Interviewer: The target is a BTB domain-containing protein from Trichonephila inaurata madagascariensis.

Target sequence: MHLNSTRILKENLESLYKENLLCDTNLKTKTGSFPAHKSIHSARSTVFKEMFTHNMKEKNTEYVYMEDLNDDTVQRLLQFIYTATLLDLQWDSACNLYAAADKYEIPSLKSECSSFFKDCSSHYKSL

Starting minibinder: MEEIKKELLEFIDRYPLNSSDRPFKEKMKEVVRNSKSVSELKRAVEELKEVAKYYSPLAKILADILLIRLEARAEEEERKQ

Co-folded model of the target and the binder:
Amino acid sequence: MHLNSTRILKENLESLYKENLLCDTNLKTKTGSFPAHKSIHSARSTVFKEMFTHNMKEKNTEYVYMEDLNDDTVQRLLQFIYTATLLDLQWDSACNLYAAADKYEIPSLKSECSSFFKDCSSHYKSL
Amino acid sequence: MEEIKKELLEFIDRYPLNSSDRPFKEKMKEVVRNSKSVSELKRAVEELKEVAKYYSPLAKILADILLIRLEARAEEEERKQ
């Protein structure tokens, strides 16, 4: 029973993100817009936490501009923030995601990307 | 040693640094080419990381990833002993 509670929680949070339910901010890239939840991002990222708790009254946080990130990186960031999962990483996507994790101070994401960099070499050589 | 150098040089070339970071990129490549051991290369990359603060944030990230790879390679070589 307890083992299934974590899976169900991840599925419920993923539904909020995928169905755009109760969103109160938008992550903007040069090419896309991604509805999101301030509270969930603040729980996972120190940078978002400071952004949404210090600037809410006077600064419009309806949009968070992420011009340096492409849509693939933002989508992977969102998947990780809401579900703690990373799927189908490749070297270039992991590099982009590591940079995003550093910028937004998400230590668990940096750790996952670091593990990918370490394991990729071992996997490649295990032919 | 030559295999890790080839890997890192290819990665440095693909890594998306800003044009203002080009001196850092070229210095990093020079360090990789000239180093004679994994230990020497790690120290040289650590030294370059110290100056990454004078470049874009991506310069620090490049140095971080190189160090992660070098640590993994050093551990792999110890296992083969």
């Amino acid at each position: 029973m307890h083992l299934n509670s974590t899976r169900i929680l991840k599925e419920n949070l993923e539904s909020l993100y995928k169905e755009n339910l109760l969103c109160d901010t938008n992550l903007k890239t040069k090419t896309g817009s991604f509805p999101a939840h301030k509270s969930i991002h603040s729980a996972r990222s120190t940078v978002f936490k400071e952004m949404f708790t210090h600037n809410m009254k006077e600064k419009n946080t309806e949009y968070v501009y992420m011009e340096d990130l492409n849509d693939d990186t933002v989508q992977r960031l969102l998947q990780f923030i809401y579900t703690a999962t990373l799927l189908d990483l490749q070297w270039d996507s992991a590099c982009n995601l590591y940079a995003a994790a550093d910028k937004y101070e998400i230590p668990s994401l940096k750790s996952e990307c670091s593990s990918f960099f370490k394991d990729c070499s071992s996997h490649y050589k295990s032919l | 040693m030559e295999e890790i150098k080839k890997e890192l040089l290819e990665f440095i070339d693909r890594y998306p640094l800003n044009s203002s970071d080009r001196p850092f990129k070229e210095k990093m490549k020079e360090v990789v080419r000239n180093s004679k051991s994994v230990s020497e290369l790690k120290r040289a990359v650590e030294e370059l990381k110290e100056v990454a603060k004078y470049y874009s944030p991506l310069a620090k990230i490049l140095a971080d990833i190189l160090l992660i790879r070098l640590e993994a390679r050093a551990e792999e070589e110890e296992r083969k002993q």

Designer: All structures and outcomes here are computed rather than measured, with each swap judged by how a model scores the predicted interface.

Interviewer: The first design changes binder Glu3 to Ala, Phe11 to Val and Arg73 to Val. Phe11 rests on target Trp91 and Cys95, and the others lie near target Lys125. What happens?

Designer: Predicted binding is essentially unchanged, so the start remains the baseline. Val11 keeps only Trp91, and binder Lys60 loses its salt bridge to target Asp102. Removing the repulsion between Arg73 and Lys125 may offset those losses.

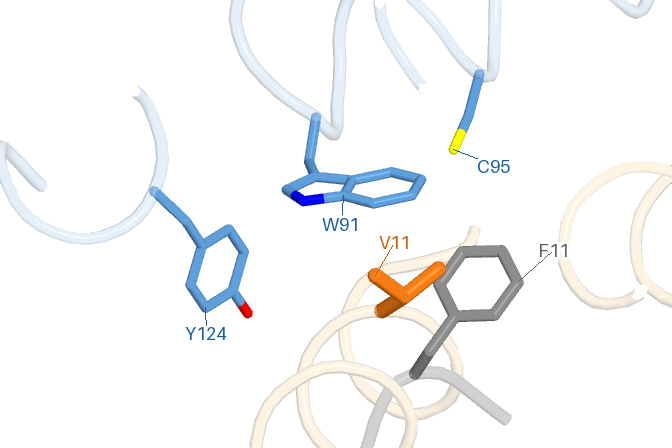
Binder Phe11 to Val, with the old side chain gray, the new one orange, and target Trp91, Cys95 and Tyr124 blue. Each close-up shows one of several predicted models, with close polar atoms joined by dashes; only those that persist from model to model count as bonds in the text.

Interviewer: What about Asp64 to Val and Ile68 to His, in binder helix 4? Both touch target Tyr98, and Ile68 also meets Ser114, Phe117 and Lys118.

Designer: Predicted affinity falls sharply, and the binder cannot be placed reliably. Polar histidine may suit that largely nonpolar patch poorly, though either swap could be responsible.

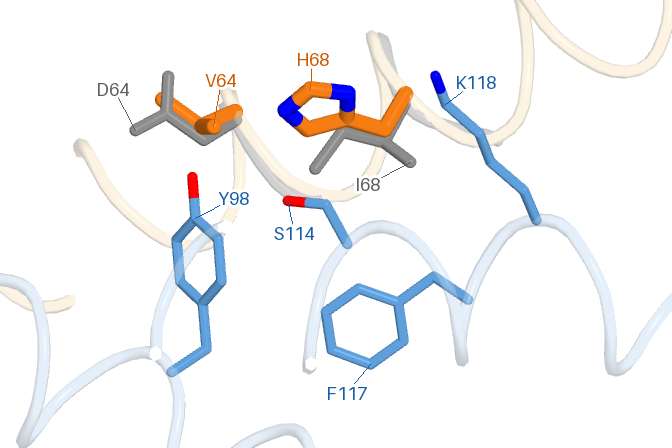
Binder Ile68 to His and Asp64 to Val, overlaid on the earlier pose beside target Tyr98, Ser114, Phe117 and Lys118.

Interviewer: And binder Arg69 to His with Ala72 to Met? Arg69 hydrogen-bonds to target Ser121 and the Phe117 backbone, while Ala72 sits against target Lys118.

Designer: That design is far inferior by the score, with no dependable pose. Histidine may not reach those partners, and methionine may crowd Lys118.

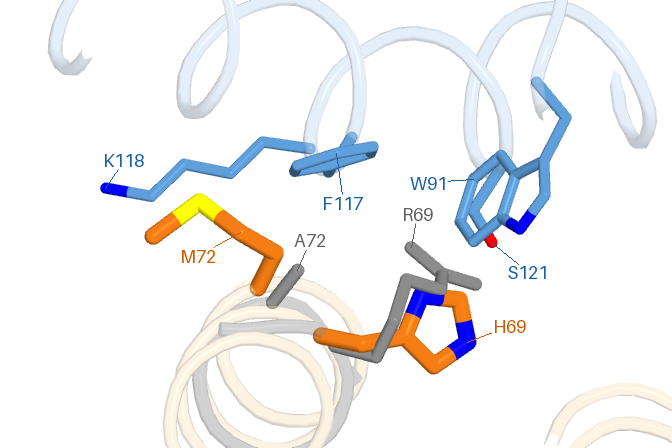
Binder Arg69 to His and Ala72 to Met, overlaid on the earlier pose near target Phe117, Lys118 and Ser121.

Interviewer: Next come binder Ile65 to Val and Ala72 to Glu. Ile65 lies against target Cys95 and Phe117, and Ala72 against Lys118.

Designer: Predicted binding is greatly reduced, and the docking is uncertain. Valine may leave a hydrophobic gap, or glutamate may fit badly despite the nearby positive charge.

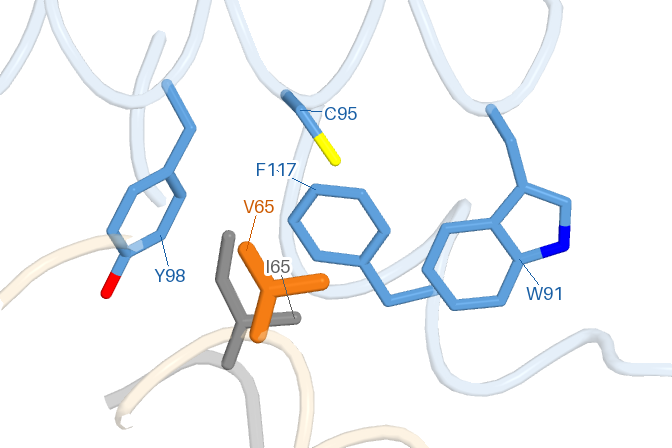
Binder Ile65 to Val among target Trp91, Cys95, Tyr98 and Phe117.

Interviewer: How about binder Asp64 to Leu, at target Tyr98, and Arg69 to Pro, at target Phe117 and Ser121?

Designer: Predicted affinity falls steeply, leaving no trustworthy arrangement. Proline cannot make arginine's hydrogen bonds and probably distorts helix 4, although leucine may contribute too.

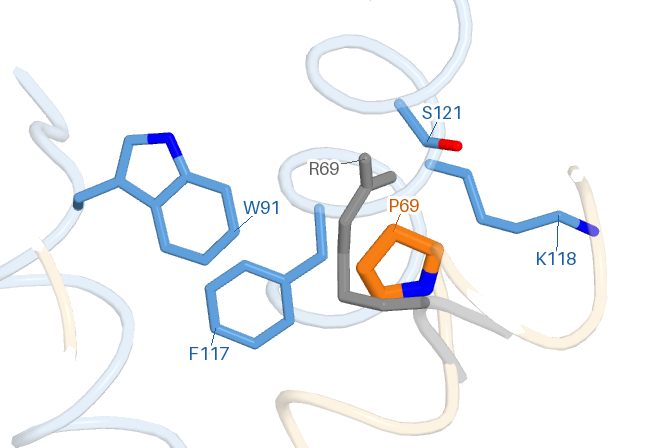
Binder Arg69 to Pro beside target Trp91, Phe117, Lys118 and Ser121.

Interviewer: Now binder Glu10 to Ala in helix 1, and Pro16 to Lys in the following loop. Neither original residue touches the target steadily.

Designer: Predicted binding is improved, and this becomes the baseline. Neither new residue makes a steady contact, so contacts don't explain the gain. Alanine might stabilize the helix, or losing proline might relax the loop.

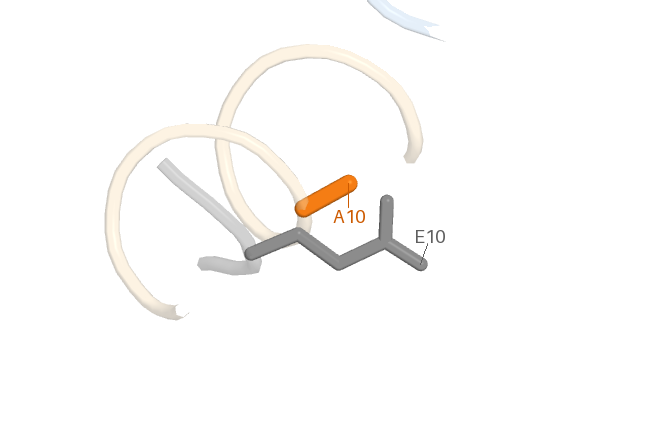
Binder Glu10 to Ala, with no target residue close enough to draw.

Interviewer: From there, what of binder Ile61 to Val and Arg69 to Lys? Ile61, in helix 4, touches target Tyr98, Ala99 and Asp102. Arg69 now leans on target Trp91 and bonds to the Phe117 and Lys118 backbones.

Designer: The design is inferior by the score. Val61 loses Asp102, and Lys69 keeps only the Phe117 bond. Binder Arg14 and Tyr15 gain packing on target Trp91 and Cys95 respectively, apparently too little to compensate.

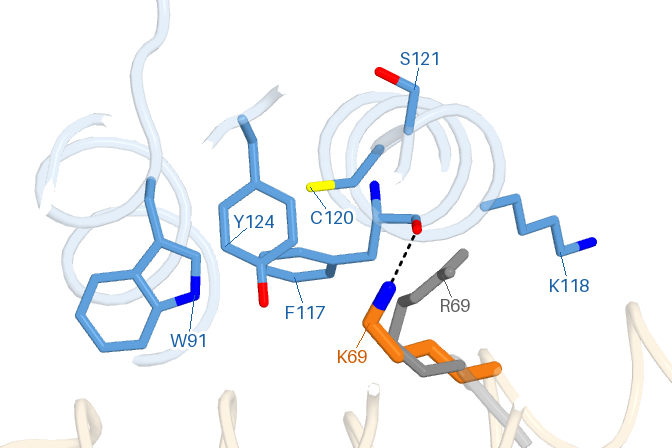
Binder Arg69 to Lys near target Trp91, Phe117, Lys118 and Ser121.

Interviewer: Take binder Ile68 to Ser, Arg69 to Ile and Ala72 to Asp together. All three originals contact target Lys118, and the first two also reach Phe117.

Designer: Predicted binding is much reduced, with no convincing placement. Losing nonpolar packing and backbone hydrogen bonds at once is a plausible cause.

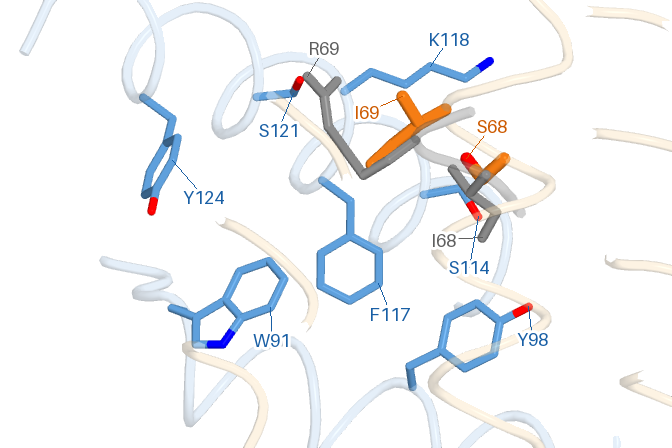
Binder Arg69 to Ile and Ile68 to Ser facing target Trp91, Tyr98, Phe117 and Lys118.

Interviewer: And binder Leu8 to His, Arg14 to Gln and Arg69 to Trp? Leu8 has no steady target contact. Arg14 forms a salt bridge with target Asp92 and touches Leu127, while Arg69 holds the target backbone.

Designer: This is far inferior by the score, and its pose is unreliable. Glutamine gives up the charge, tryptophan adds bulk, and histidine might disturb helix 1. Their effects can't be separated.

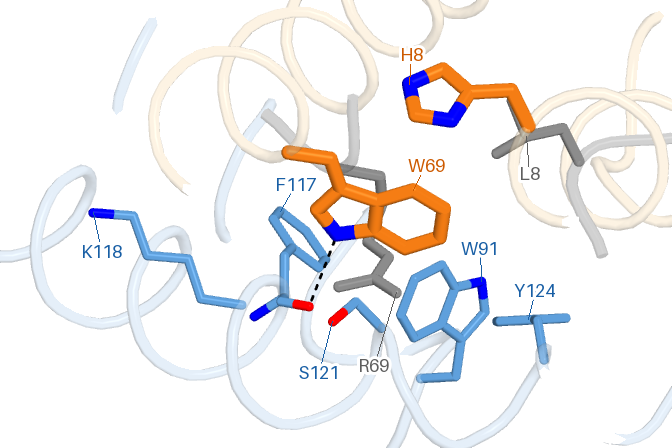
Binder Arg69 to Trp and Leu8 to His with target Trp91, Phe117 and Tyr124.

Interviewer: What follows from binder Leu8 to Pro, Tyr15 to Ala and Ala72 to Val? Leu8 lacks a target partner, loop residue Tyr15 grazes target Cys95, and Ala72 meets target Lys118.

Designer: Predicted affinity falls. Val72 still touches Lys118, while Pro8 and Ala15 make no lasting contact. With so little change in contacts, proline straining helix 1 is one possible reason.

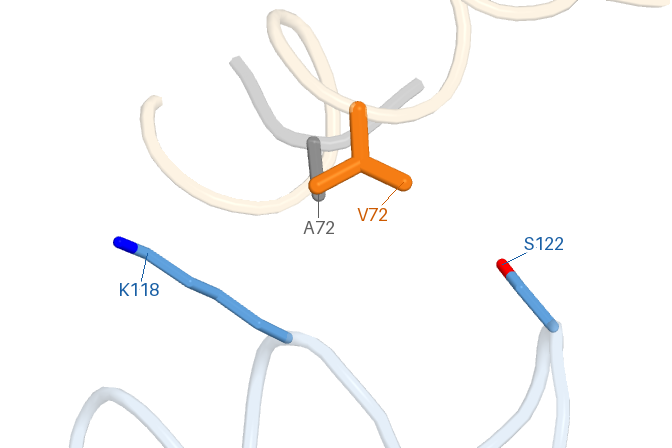
Binder Ala72 to Val beside target Lys118 and Ser122.

Interviewer: Suppose binder Tyr15 to Gln accompanies Arg69 to Lys. That involves the light touch on target Cys95 and the contacts with target Trp91, Phe117 and Lys118.

Designer: Predicted binding is strongly reduced, and no clear docking emerges. Weakening the loop and helix 4 contacts together may leave too little to orient the binder.

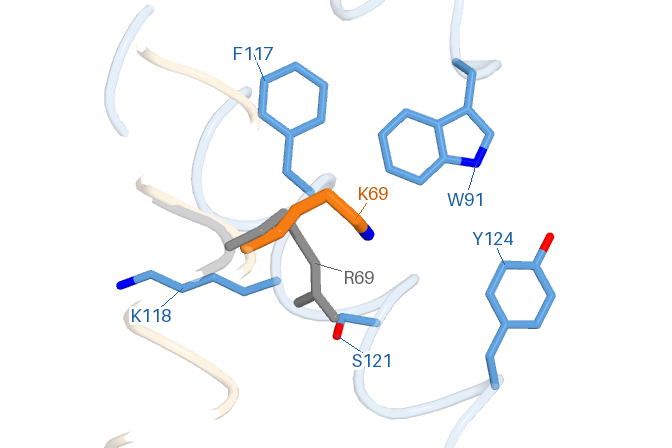
Binder Arg69 to Lys with target Trp91, Phe117, Lys118 and Tyr124.

Interviewer: Then binder Ile65 to Leu with Arg69 to Val? Both originals contact target Trp91 and Phe117, and Ile65 also touches Cys95.

Designer: Predicted affinity falls a long way, without a credible pose. Leucine's different branching may fit the aromatic rings poorly, and valine's side chain cannot hydrogen-bond.

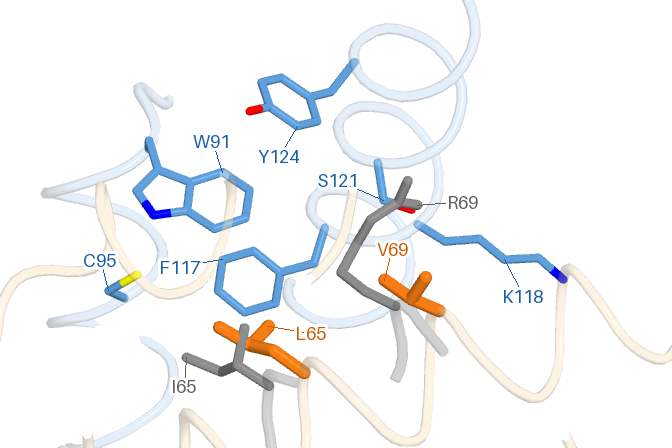
Binder Arg69 to Val and Ile65 to Leu near target Trp91, Cys95 and Phe117.

Interviewer: Consider binder Glu7 to Ser, Phe11 to Asp and Arg69 to Lys. On the target, Glu7 touches Tyr124, Phe11 covers Trp91 and Cys95, and Arg69 bonds to the Phe117 and Lys118 backbones.

Designer: The design is superior by the score and becomes the baseline. The binder shifts: Ser7 has no steady partner, Asp11 retains Trp91, and Lys69 only brushes Phe117. Binder Arg14 trades its salt bridge with target Asp92 for packing on Trp91, and binder Tyr15 settles against Cys95. Since Lys69 also appears in two inferior designs, the helix 1 swaps may allow a pose less dependent on arginine.

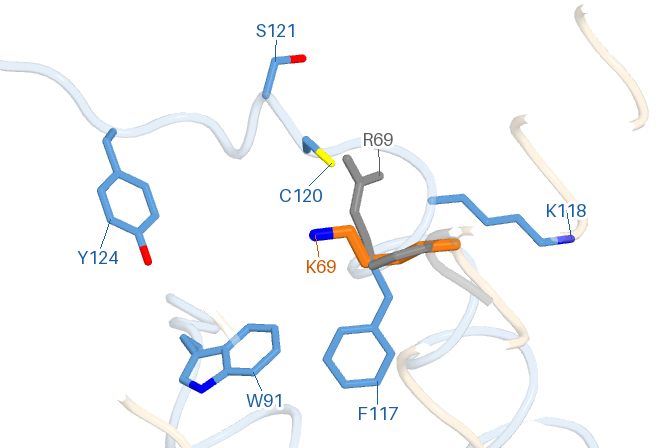
Binder Arg69 to Lys alongside target Trp91, Phe117, Cys120 and Ser121.

Interviewer: On that baseline, what about binder Tyr15 to Thr and Ile61 to Val? Tyr15 rests on target Cys95, and Ile61 on Tyr98, Ala99 and Asp102.

Designer: Predicted affinity rises, and both swaps carry forward. The pose shifts again. Thr15 hydrogen-bonds to target Trp91, and Val61 fits against Cys95, Tyr98 and Ala99. Binder Lys16 gains a salt bridge to target Asp92, and binder Leu58 reaches Cys95, although binder Ile65 leaves Cys95 and Ile68 leaves Tyr98. Smaller side chains may let the loop sit closer, but Val61 also occurs in an inferior design, so context probably matters.

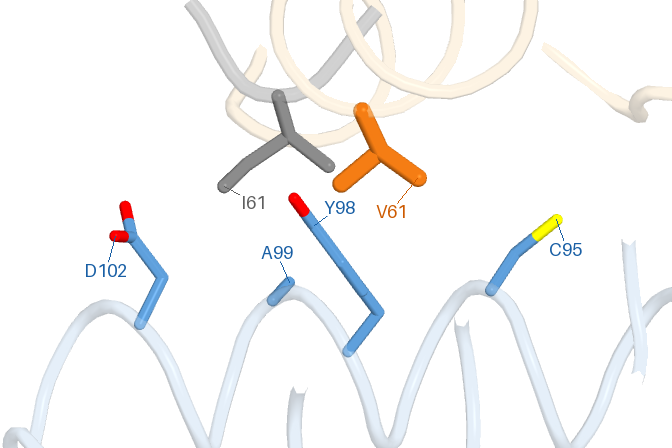
Binder Ile61 to Val among target Cys95, Tyr98, Ala99 and Asp102.

Interviewer: And binder Ser7 to Glu with Leu58 to Pro? Ser7 skims target Ser121, while Leu58, in helix 4, touches target Cys95.

Designer: Predicted binding is about unchanged, so the baseline stays. Glu7 packs against Ser121 and hydrogen-bonds to it, while Pro58 loses Cys95. The gain and loss may cancel.

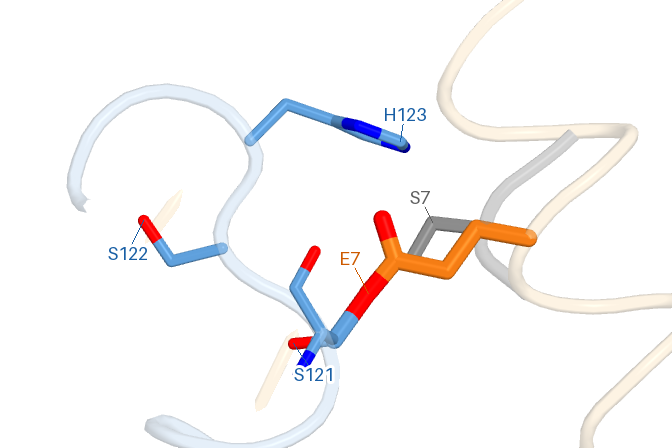
Binder Ser7 to Glu near target Ser121, Ser122 and His123.

Interviewer: What about binder Lys60 to Ser and Ile68 to Glu? Lys60 pairs with target Asp102, and Ile68 lies against target Ser114 and Lys118.

Designer: Predicted binding is reduced. Ser60 loses the salt bridge, and Glu68 hydrogen-bonds to target Tyr98 and Ser114. Those bonds probably don't repay the lost charge pair and nonpolar packing.

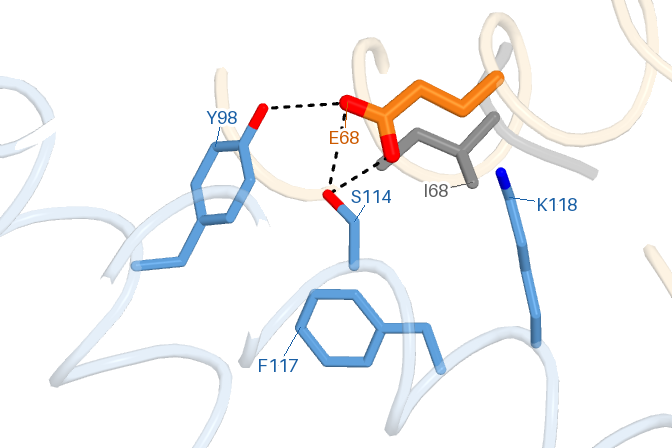
Binder Ile68 to Glu facing target Tyr98, Ser114, Phe117 and Lys118.

Interviewer: Which design is best overall?

Designer: The one carrying Glu7 to Ser, Glu10 to Ala, Phe11 to Asp, Tyr15 to Thr, Pro16 to Lys, Ile61 to Val and Arg69 to Lys. It is far superior to the start by the score, with a confidently predicted interface.

Final sequence: MEEIKKSLLADIDRTKLNSSDRPFKEKMKEVVRNSKSVSELKRAVEELKEVAKYYSPLAKVLADILLIKLEARAEEEERKQ

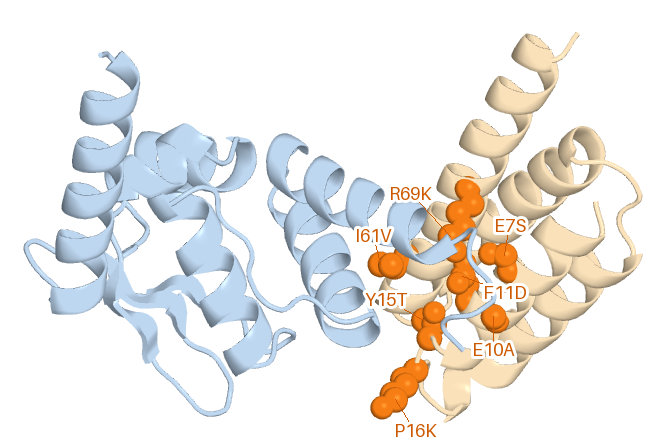
The final complex, with the target pale blue, the binder pale orange, and side chains that differ from the start as orange spheres.

Interviewer: So what does this target want from a binder?

Designer: The predictions favor a branched, nonpolar face on binder helix 4: Val61 against target Cys95, Tyr98 and Ala99, Ile65 against Trp91 and Phe117, and Ile68 against Ser114 and Lys118. Beside it, binder Lys60 supplies a positive charge for target Asp102, and binder Asp64 hydrogen-bonds to Tyr98.

They also favor surrounding target Trp91 with binder Asp11, Arg14 and a small hydrogen-bonding Thr15, while binder Lys16 pairs with target Asp92. Binder position 69 does best with a long, positive side chain, though lysine is favored only in some combinations.

The predictions argue against polar residues at binder position 68, reshaping Ile65, enlarging Ala72 and uncharged residues at 69. Each of those comes with other swaps, so the blame on any single position remains an inference.